The target was the septum site-determining protein MinC from Pseudomonadota.

Target sequence: MVLAMVNMGAEVVADGNIHVYAPLRGKAMAGASGNTQARIFSLCLEPELISIAGVYRTSENPLAKNIQGKPAQVRLSDDGQEKLLFEALNA

Starting minibinder: SSVSAIYILVEEDGRLALVLANGRNLPDISGPFDNVEELRRALREQGVRISRREAERAIRQIRAIRRLSPREKRELIRAVRRLARR

The two are predicted to dock like this:
Amino acid sequence: MVLAMVNMGAEVVADGNIHVYAPLRGKAMAGASGNTQARIFSLCLEPELISIAGVYRTSENPLAKNIQGKPAQVRLSDDGQEKLLFEALNA
Amino acid sequence: SSVSAIYILVEEDGRLALVLANGRNLPDISGPFDNVEELRRALREQGVRISRREAERAIRQIRAIRRLSPREKRELIRAVRRLARR
């Protein structure tokens, strides 16, 4: 659990889940040793790099407007395609 | 060069990337690479070395990536084992 900001240039790596109760602007790699069920949560998701179990996305591919800079969760799809799913938590 | 951790990353389009960590820093992302051979070449050319413990961790990561074929996994695992220092 991370209670401070993850600023640009800062990094968080975990074998399990990553919960950032703050802005996430740097790099976050959950499930880093292969746990495909790991999740990343942030109150303000603006990452340079986001990864779960080796599947990654960088800021080179912008997030949707309903996700960028907002409370969001990240997980891998369960359908075997291993797609990163970005889910807004403003509901 | 010696690094504390190595992470193999894959994009949804199948391209590969490499993250080399030194302590808690993840400063560099190498890639994208179009295939395993390009990634292996990059590791070899940079002279990357890792501990045996880190090699085991990286192998577990590689095995978990469903987007990689069994052949790609074998090739990457073999390459990672060669990076382990004594």

All structures described here, and all gains, losses and ties, were computed rather than measured.

## Trial 1: E11I+R24I

In the starting design, the first template, binder E11 hydrogen-bonded to and lay against target Y56, while loop residue R24 grazed the target's own E11. E11I+R24I was predicted to underperform the template by a wide margin. No reliable bound arrangement emerged. Replacing two charged side chains with branched, oily ones may have disturbed the binder's surface, but their effects could not be separated.

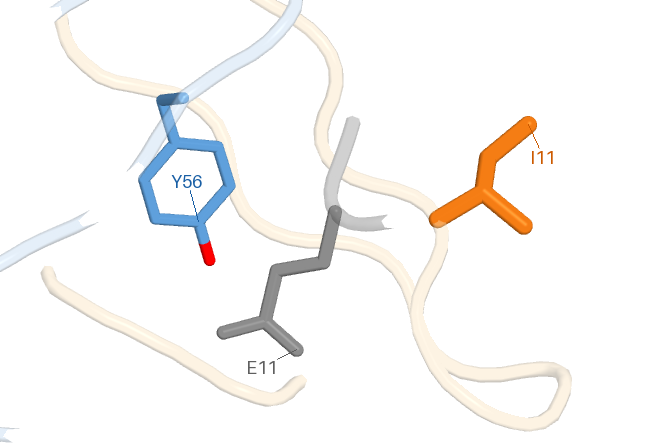
Binder E11I laid onto the template's pose near target Y56, with the old side chain gray, the new one orange and target residues blue. Dashes in these pictures mark polar contacts in a single prediction; the description keeps to bonds found in a majority of the models.

## Trial 2: E11D+L26I

Binder E11, the partner of target Y56, was shortened, and L26, which met target E11 through packing and a backbone hydrogen bond, became isoleucine. The variant was predicted to bind better and became the template.

D11 still rested on target Y56 without the hydrogen bond, I26 had no consistent partner, and binder Q61 lost its backbone bond to target S33. These losses did not explain the gain.

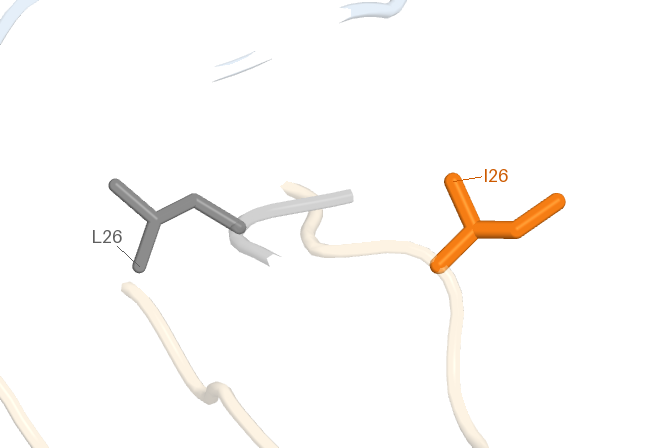
Binder L26I, with the old binder laid onto the new pose and no target residue near enough to draw.

## Trial 3: I29V+Q61F

Binder I29, in the third strand, touched target L49 and Y56, and Q61, in the second helix, leaned on target S33. I29V+Q61F was dropped, with far weaker predicted binding. It had no dependable placement on the target. A phenyl ring may have fitted poorly beside the small, polar S33, though the paired edit left this uncertain.

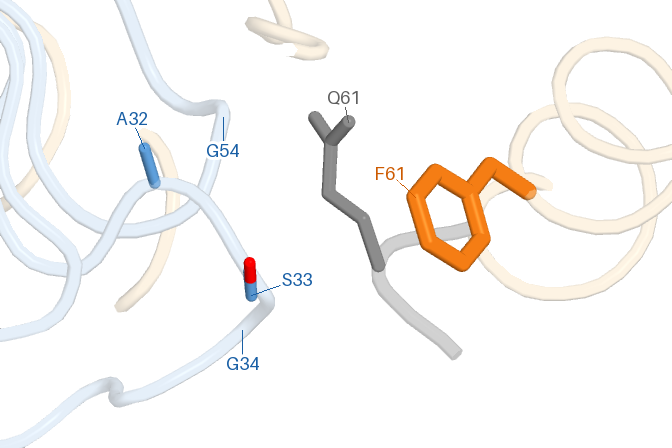
Binder Q61F laid onto the template's pose, with target A32, S33, G34 and G54.

## Trial 4: V10I+A17L

Binder V10, in the first strand, formed backbone hydrogen bonds with target G54 and Y56, and A17, in the second, touched Y56. In silico, V10I+A17L raised affinity, and both edits were carried forward.

Both positions kept their contacts. Binder L9 now also reached target L49 and S51, and binder R15 gained a backbone bond to Y56, while binder E12 and I29 lost contacts. The larger leucine plausibly covered the tyrosine ring better, although neither edit was tested alone.

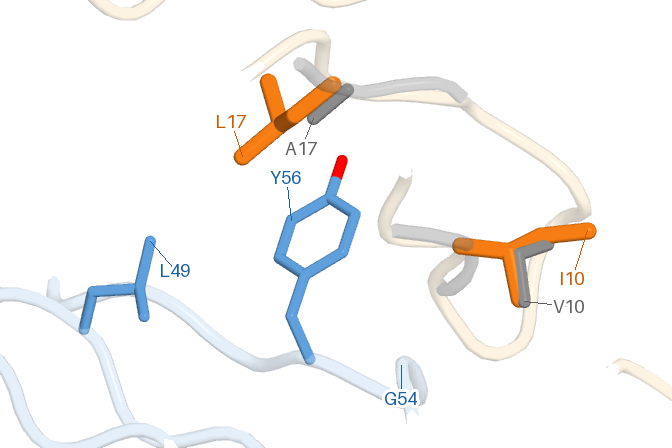
Binder V10I+A17L with target L49, G54 and Y56.

## Trial 5: L9R

Binder L9, in the first strand, nestled among target M29, L49, S51, G54 and Y56. When assessed, L9R fell far below the template in predicted binding. No credible complex was found, probably because a long, charged side chain could not be buried in this largely nonpolar patch.

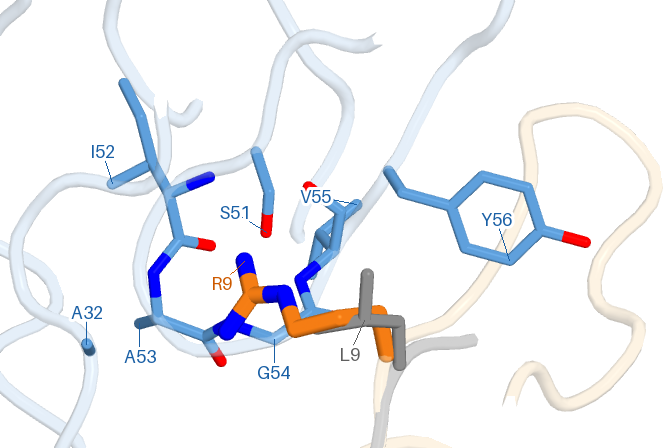
Binder L9R laid onto the template's pose, with target A32, S51, I52, A53, G54, V55 and Y56.

## Trial 6: Y7A+L9R

The same arginine was paired with removal of the binder's Y7 ring, which covered target V13, M29 and A32. This variant was expected to bind far worse than the template. It too lacked a reliable pose. Since L9R alone had been so damaging, the trial said little about Y7, except that trimming it offered no rescue.

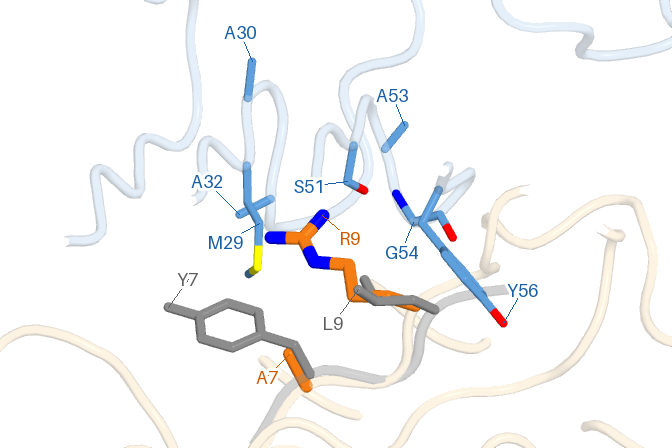
Binder Y7A+L9R laid onto the template's pose, with target residues including M29, A32, S51 and Y56.

## Trial 7: I8Y+D11E

Binder I8 only brushed target G54, and D11 lay against target Y56. I8Y+D11E was discarded, as modelled binding was much worse. The binder's placement was uncertain. Glutamate at position 11 had been compatible with the starting complex, so suspicion fell more on the bulky tyrosine, which might have crowded the first strand.

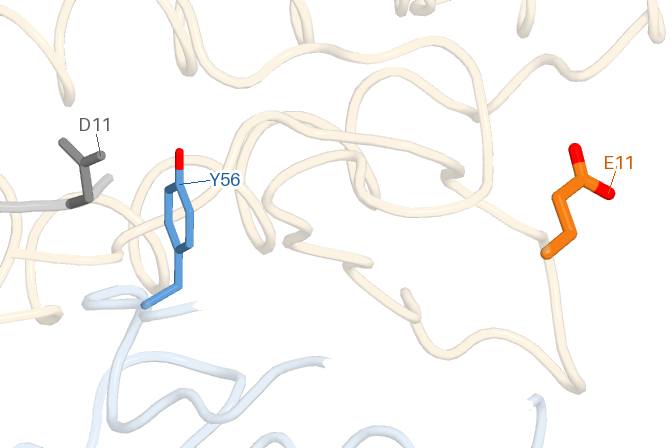
Binder D11E laid onto the template's pose beside target Y56.

## Trial 8: Y7K+R67A

Binder Y7 covered target V13, M29 and A32, while loop residue R67 hydrogen-bonded to the backbone of target Q81 and E82. In silico, Y7K+R67A lowered affinity sharply. No trustworthy pose remained. Lysine was probably a poor substitute for a broad ring on a nonpolar surface, though losing the arginine could have contributed.

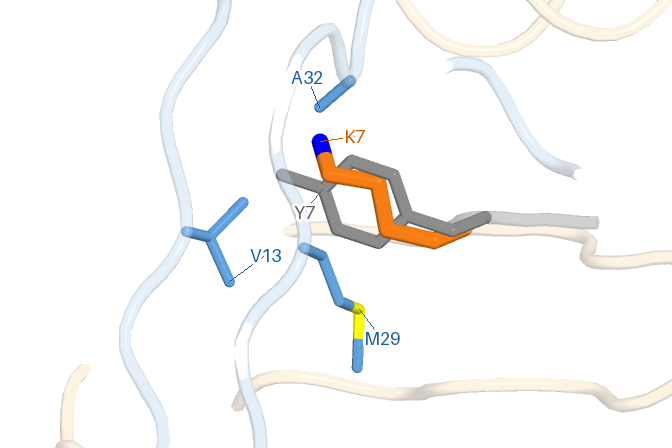
Binder Y7K with target V13, M29 and A32.

## Trial 9: I10Y+Q61S

Binder I10 held target G54 and Y56 through its backbone, and Q61 touched target S33. I10Y+Q61S was predicted to perform like the template, which stayed in place.

Y10 kept the backbone bonds, packed against target G54, V55 and E82, and hydrogen-bonded to E82. However, S61 lost touch with the target, and binder R57 lost its hydrogen bond to S33. Gains and losses may have cancelled.

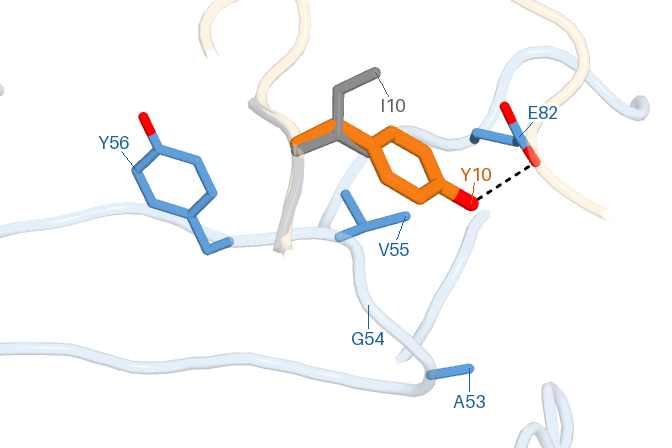
Binder I10Y with target A53, G54, V55, Y56 and E82.

## Trial 10: I10W+D11M

These edits replaced binder I10, backbone-bonded to target G54 and Y56, and its neighbor D11, which rested on Y56. The prediction for this variant was far weaker binding.

W10 made much the same contacts as Y10 had, and M11 still touched Y56. Binder R15 lost its bond to Y56, and R57 and Q61 lost contacts with target S33, but similar losses had accompanied the previous tie. The contacts therefore left the drop unexplained; tryptophan's bulk or the missing charge at position 11 might have mattered.

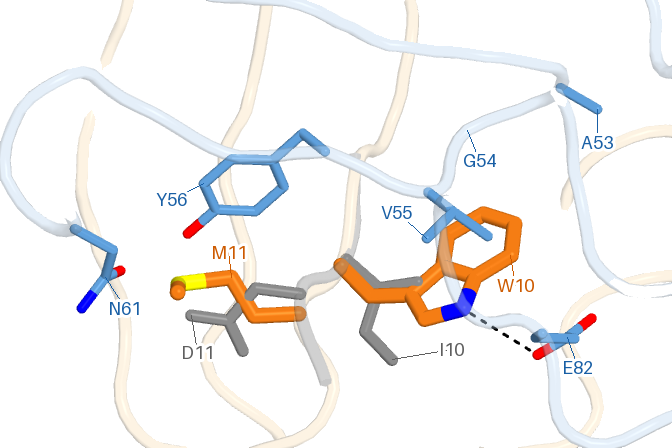
Binder I10W+D11M with target A53, G54, V55, Y56, N61 and E82.

## Trial 11: I10V+R67E

Binder I10, paired with target G54 and Y56, reverted to valine, and R67, bonded to the backbone of target Q81 and E82, had its charge reversed. The variant brought no predicted gain or loss and was not adopted.

V10 preserved the pairing, while E67 found no lasting partner. Binder R66 traded its salt bridge with E82 for a bond to the backbone of target G80. R67 thus seemed dispensable, pointing to Y7K as the likelier problem in trial 8.

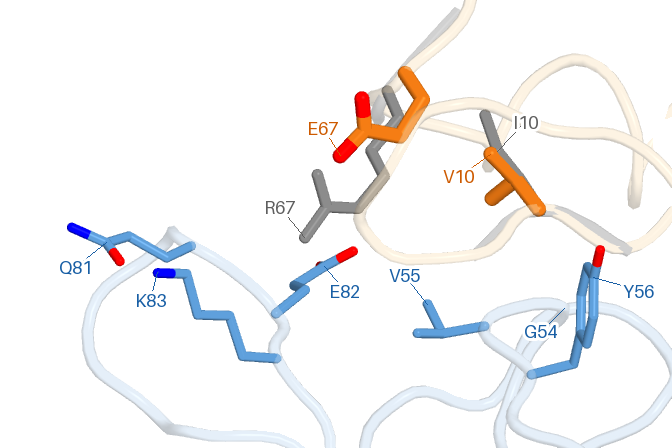
Binder I10V+R67E with target G54, V55, Y56, Q81, E82 and K83.

## Trial 12: R66M

Binder loop residue R66 lay along target E82 and formed a salt bridge with it. By computation, R66M lowered affinity greatly. The complex could no longer be modelled with confidence. Methionine offered length but neither charge nor a side-chain hydrogen-bond donor, which probably suited this acidic spot poorly.

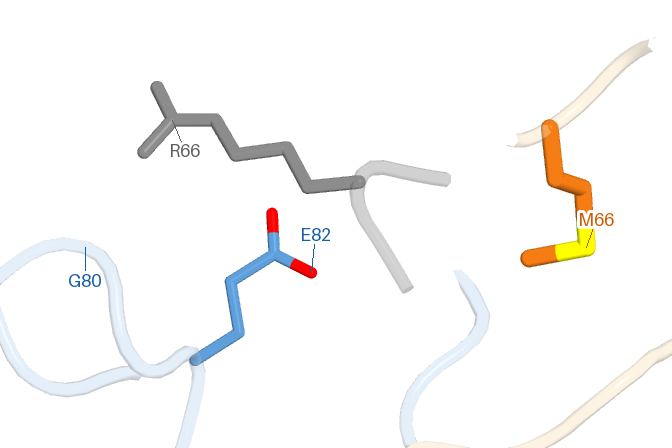
Binder R66M laid onto the template's pose, with target G80 and E82.

## Trial 13: E12D

Binder E12, in the loop after the first strand, made only glancing contact with target K83. E12D underperformed the template in the prediction.

D12 still skimmed K83, but binder R15 lost its backbone bond to target Y56, and binder R66 its salt bridge to target E82. The shorter side chain may have acted indirectly, by shifting the loop.

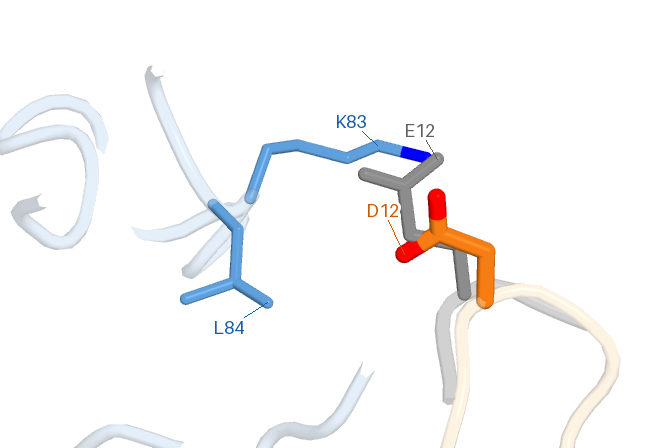
Binder E12D with target K83 and L84.

## Trial 14: L9N+R57K

Binder L9 sat among target M29, L49, S51, G54 and Y56, and R57, in the second helix, touched and hydrogen-bonded to target S33. L9N+R57K was expected to bind much worse.

N9 gained a hydrogen bond to S51 but gave up M29 and L49. K57 scarcely reached S33, and binder A64 left target G34. As with L9R, polarity at position 9 appeared costly, though R57K could have shared the blame.

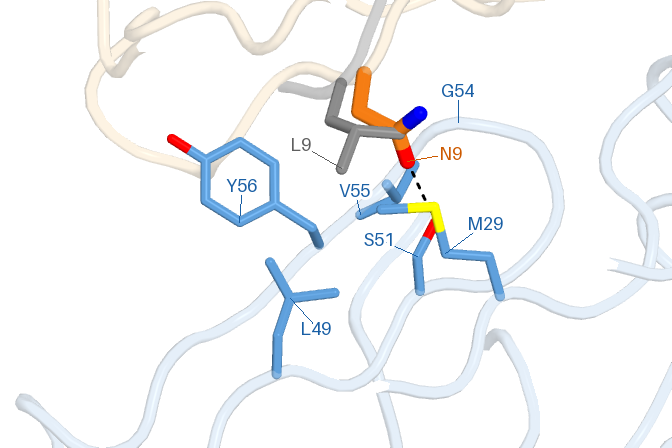
Binder L9N with target M29, L49, S51, G54, V55 and Y56.

## Trial 15: E12D+R66Q

Binder E12, at the fringe of target K83, was shortened again, and R66, salt-bridged to target E82, became glutamine. The computed result was neither gain nor loss, so the template stood.

D12 still grazed K83, and binder R67 came near that residue's like charge. Q66 lay against E82 and made a backbone hydrogen bond to it. The salt bridge thus appeared optional, with polar glutamine serving where methionine had not. Why the cost of E12D disappeared was unclear.

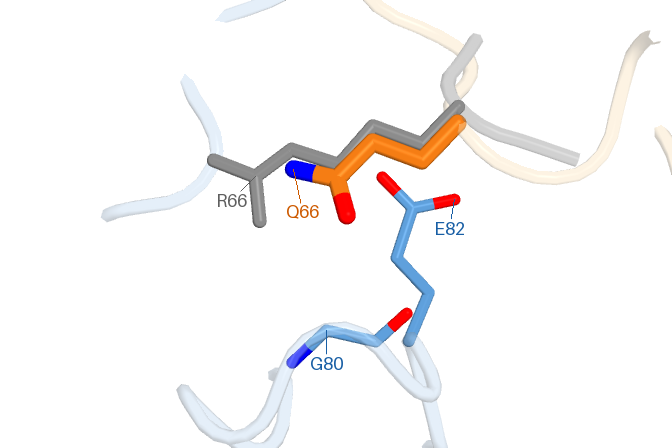
Binder R66Q with target G80 and E82.

## Trial 16: I29V+I65L

Binder I29 by now rested on target K27, and loop residue I65 had no regular partner. In silico, I29V+I65L increased affinity, making this the new template.

V29 stayed on K27, and L65 reached target G54, while binder A64 lost target G34. Leucine's different branching may have let it settle against the exposed glycine backbone, but neither edit was isolated. The tolerance of V29 here also made Q61F the stronger suspect in trial 3.

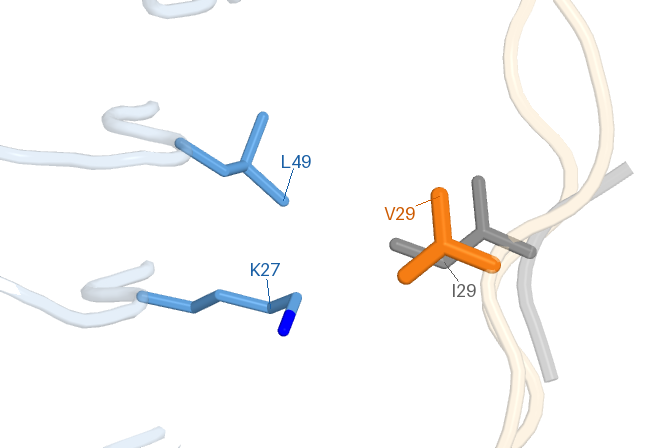
Binder I29V with target K27 and L49.

## Trial 17: Y7A+D11G

Binder Y7 spanned target V13, M29 and A32, and D11 touched target Y56. Y7A+D11G was predicted to trail the template badly. No convincing pose resulted. Stripping both side chains presumably removed packing surface, and glycine may also have loosened the first strand.

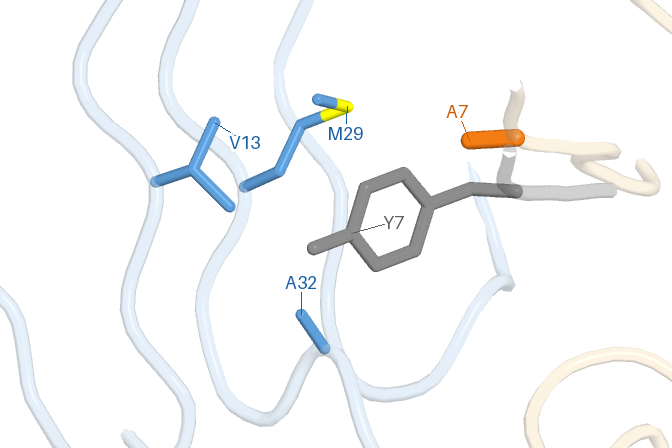
Binder Y7A with target V13, M29 and A32.

## Trial 18: P27L

Binder P27, in the third strand, lay just within reach of target E11. The P27L variant was modelled to bind better and was kept.

L27 itself had no stable target contact, but binder R24 gained a backbone-to-backbone hydrogen bond with target V13. Proline restricts the backbone and lacks an amide hydrogen, so replacing it may have let the strand and the preceding loop align better.

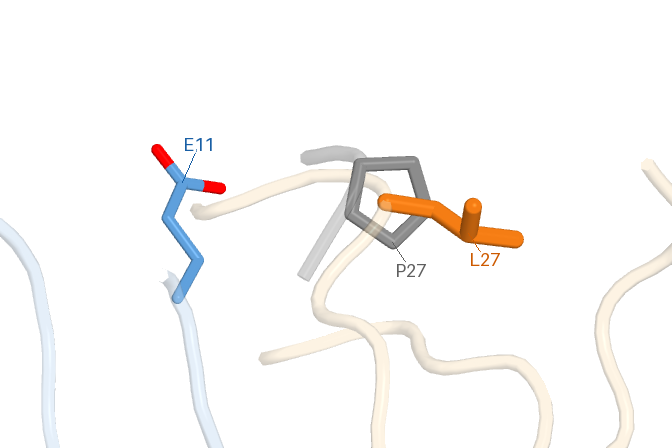
Binder P27L with target E11.

## The resulting design

The best design carried V10I+E11D+A17L+L26I+P27L+I29V+I65L. It was predicted to bind far better than the starting design, with a confidently modelled interface.

Final sequence: SSVSAIYILIDEDGRLLLVLANGRNILDVSGPFDNVEELRRALREQGVRISRREAERAIRQIRALRRLSPREKRELIRAVRRLARR

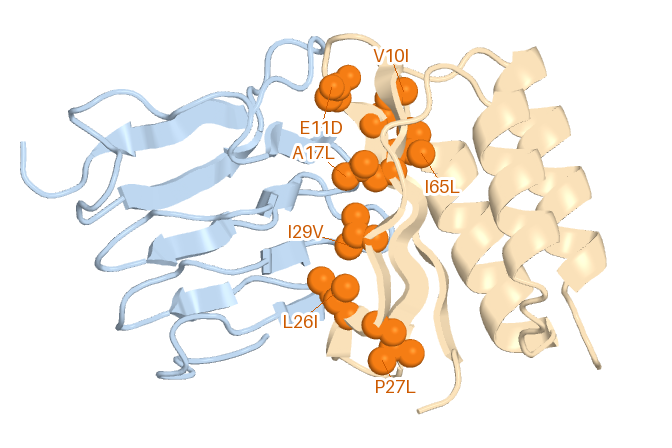
The whole final complex, with the target pale blue, the binder pale orange and side chains that differ from the start as orange spheres.

## What the predictions favored

The predictions favored an interface built on the binder's first strand: an aromatic Y7 over target V13, M29 and A32, a nonpolar L9 among target M29, L49 and Y56, and the backbone of position 10 bonded to target G54 and Y56. Valine, isoleucine and tyrosine all appeared acceptable at position 10. Binder D11, L17 and R15 surrounded Y56, with R15 also forming a salt bridge to target E60.

Around this core, the favored design had binder I26 against target E11, V13, K27 and M29, V29 on K27, and leucine rather than proline at position 27. Binder R57 and Q61 met target S33, and L65 covered G54. Binder position 66 seemed to need a polar side chain beside target E82, whereas R67 appeared replaceable.

Single edits argued against arginine at binder position 9, methionine at 66 and, less strongly, aspartate at 12 unless paired with R66Q. Paired edits cast doubt on removing the Y7 ring, placing asparagine at 9, adding aromatic bulk at 8 or 61, using tryptophan at 10, and giving up the acidic residue at 11. Overall, the predictions favored preserving nonpolar packing and backbone pairing in the center, with polar side chains facing target S33 and E82.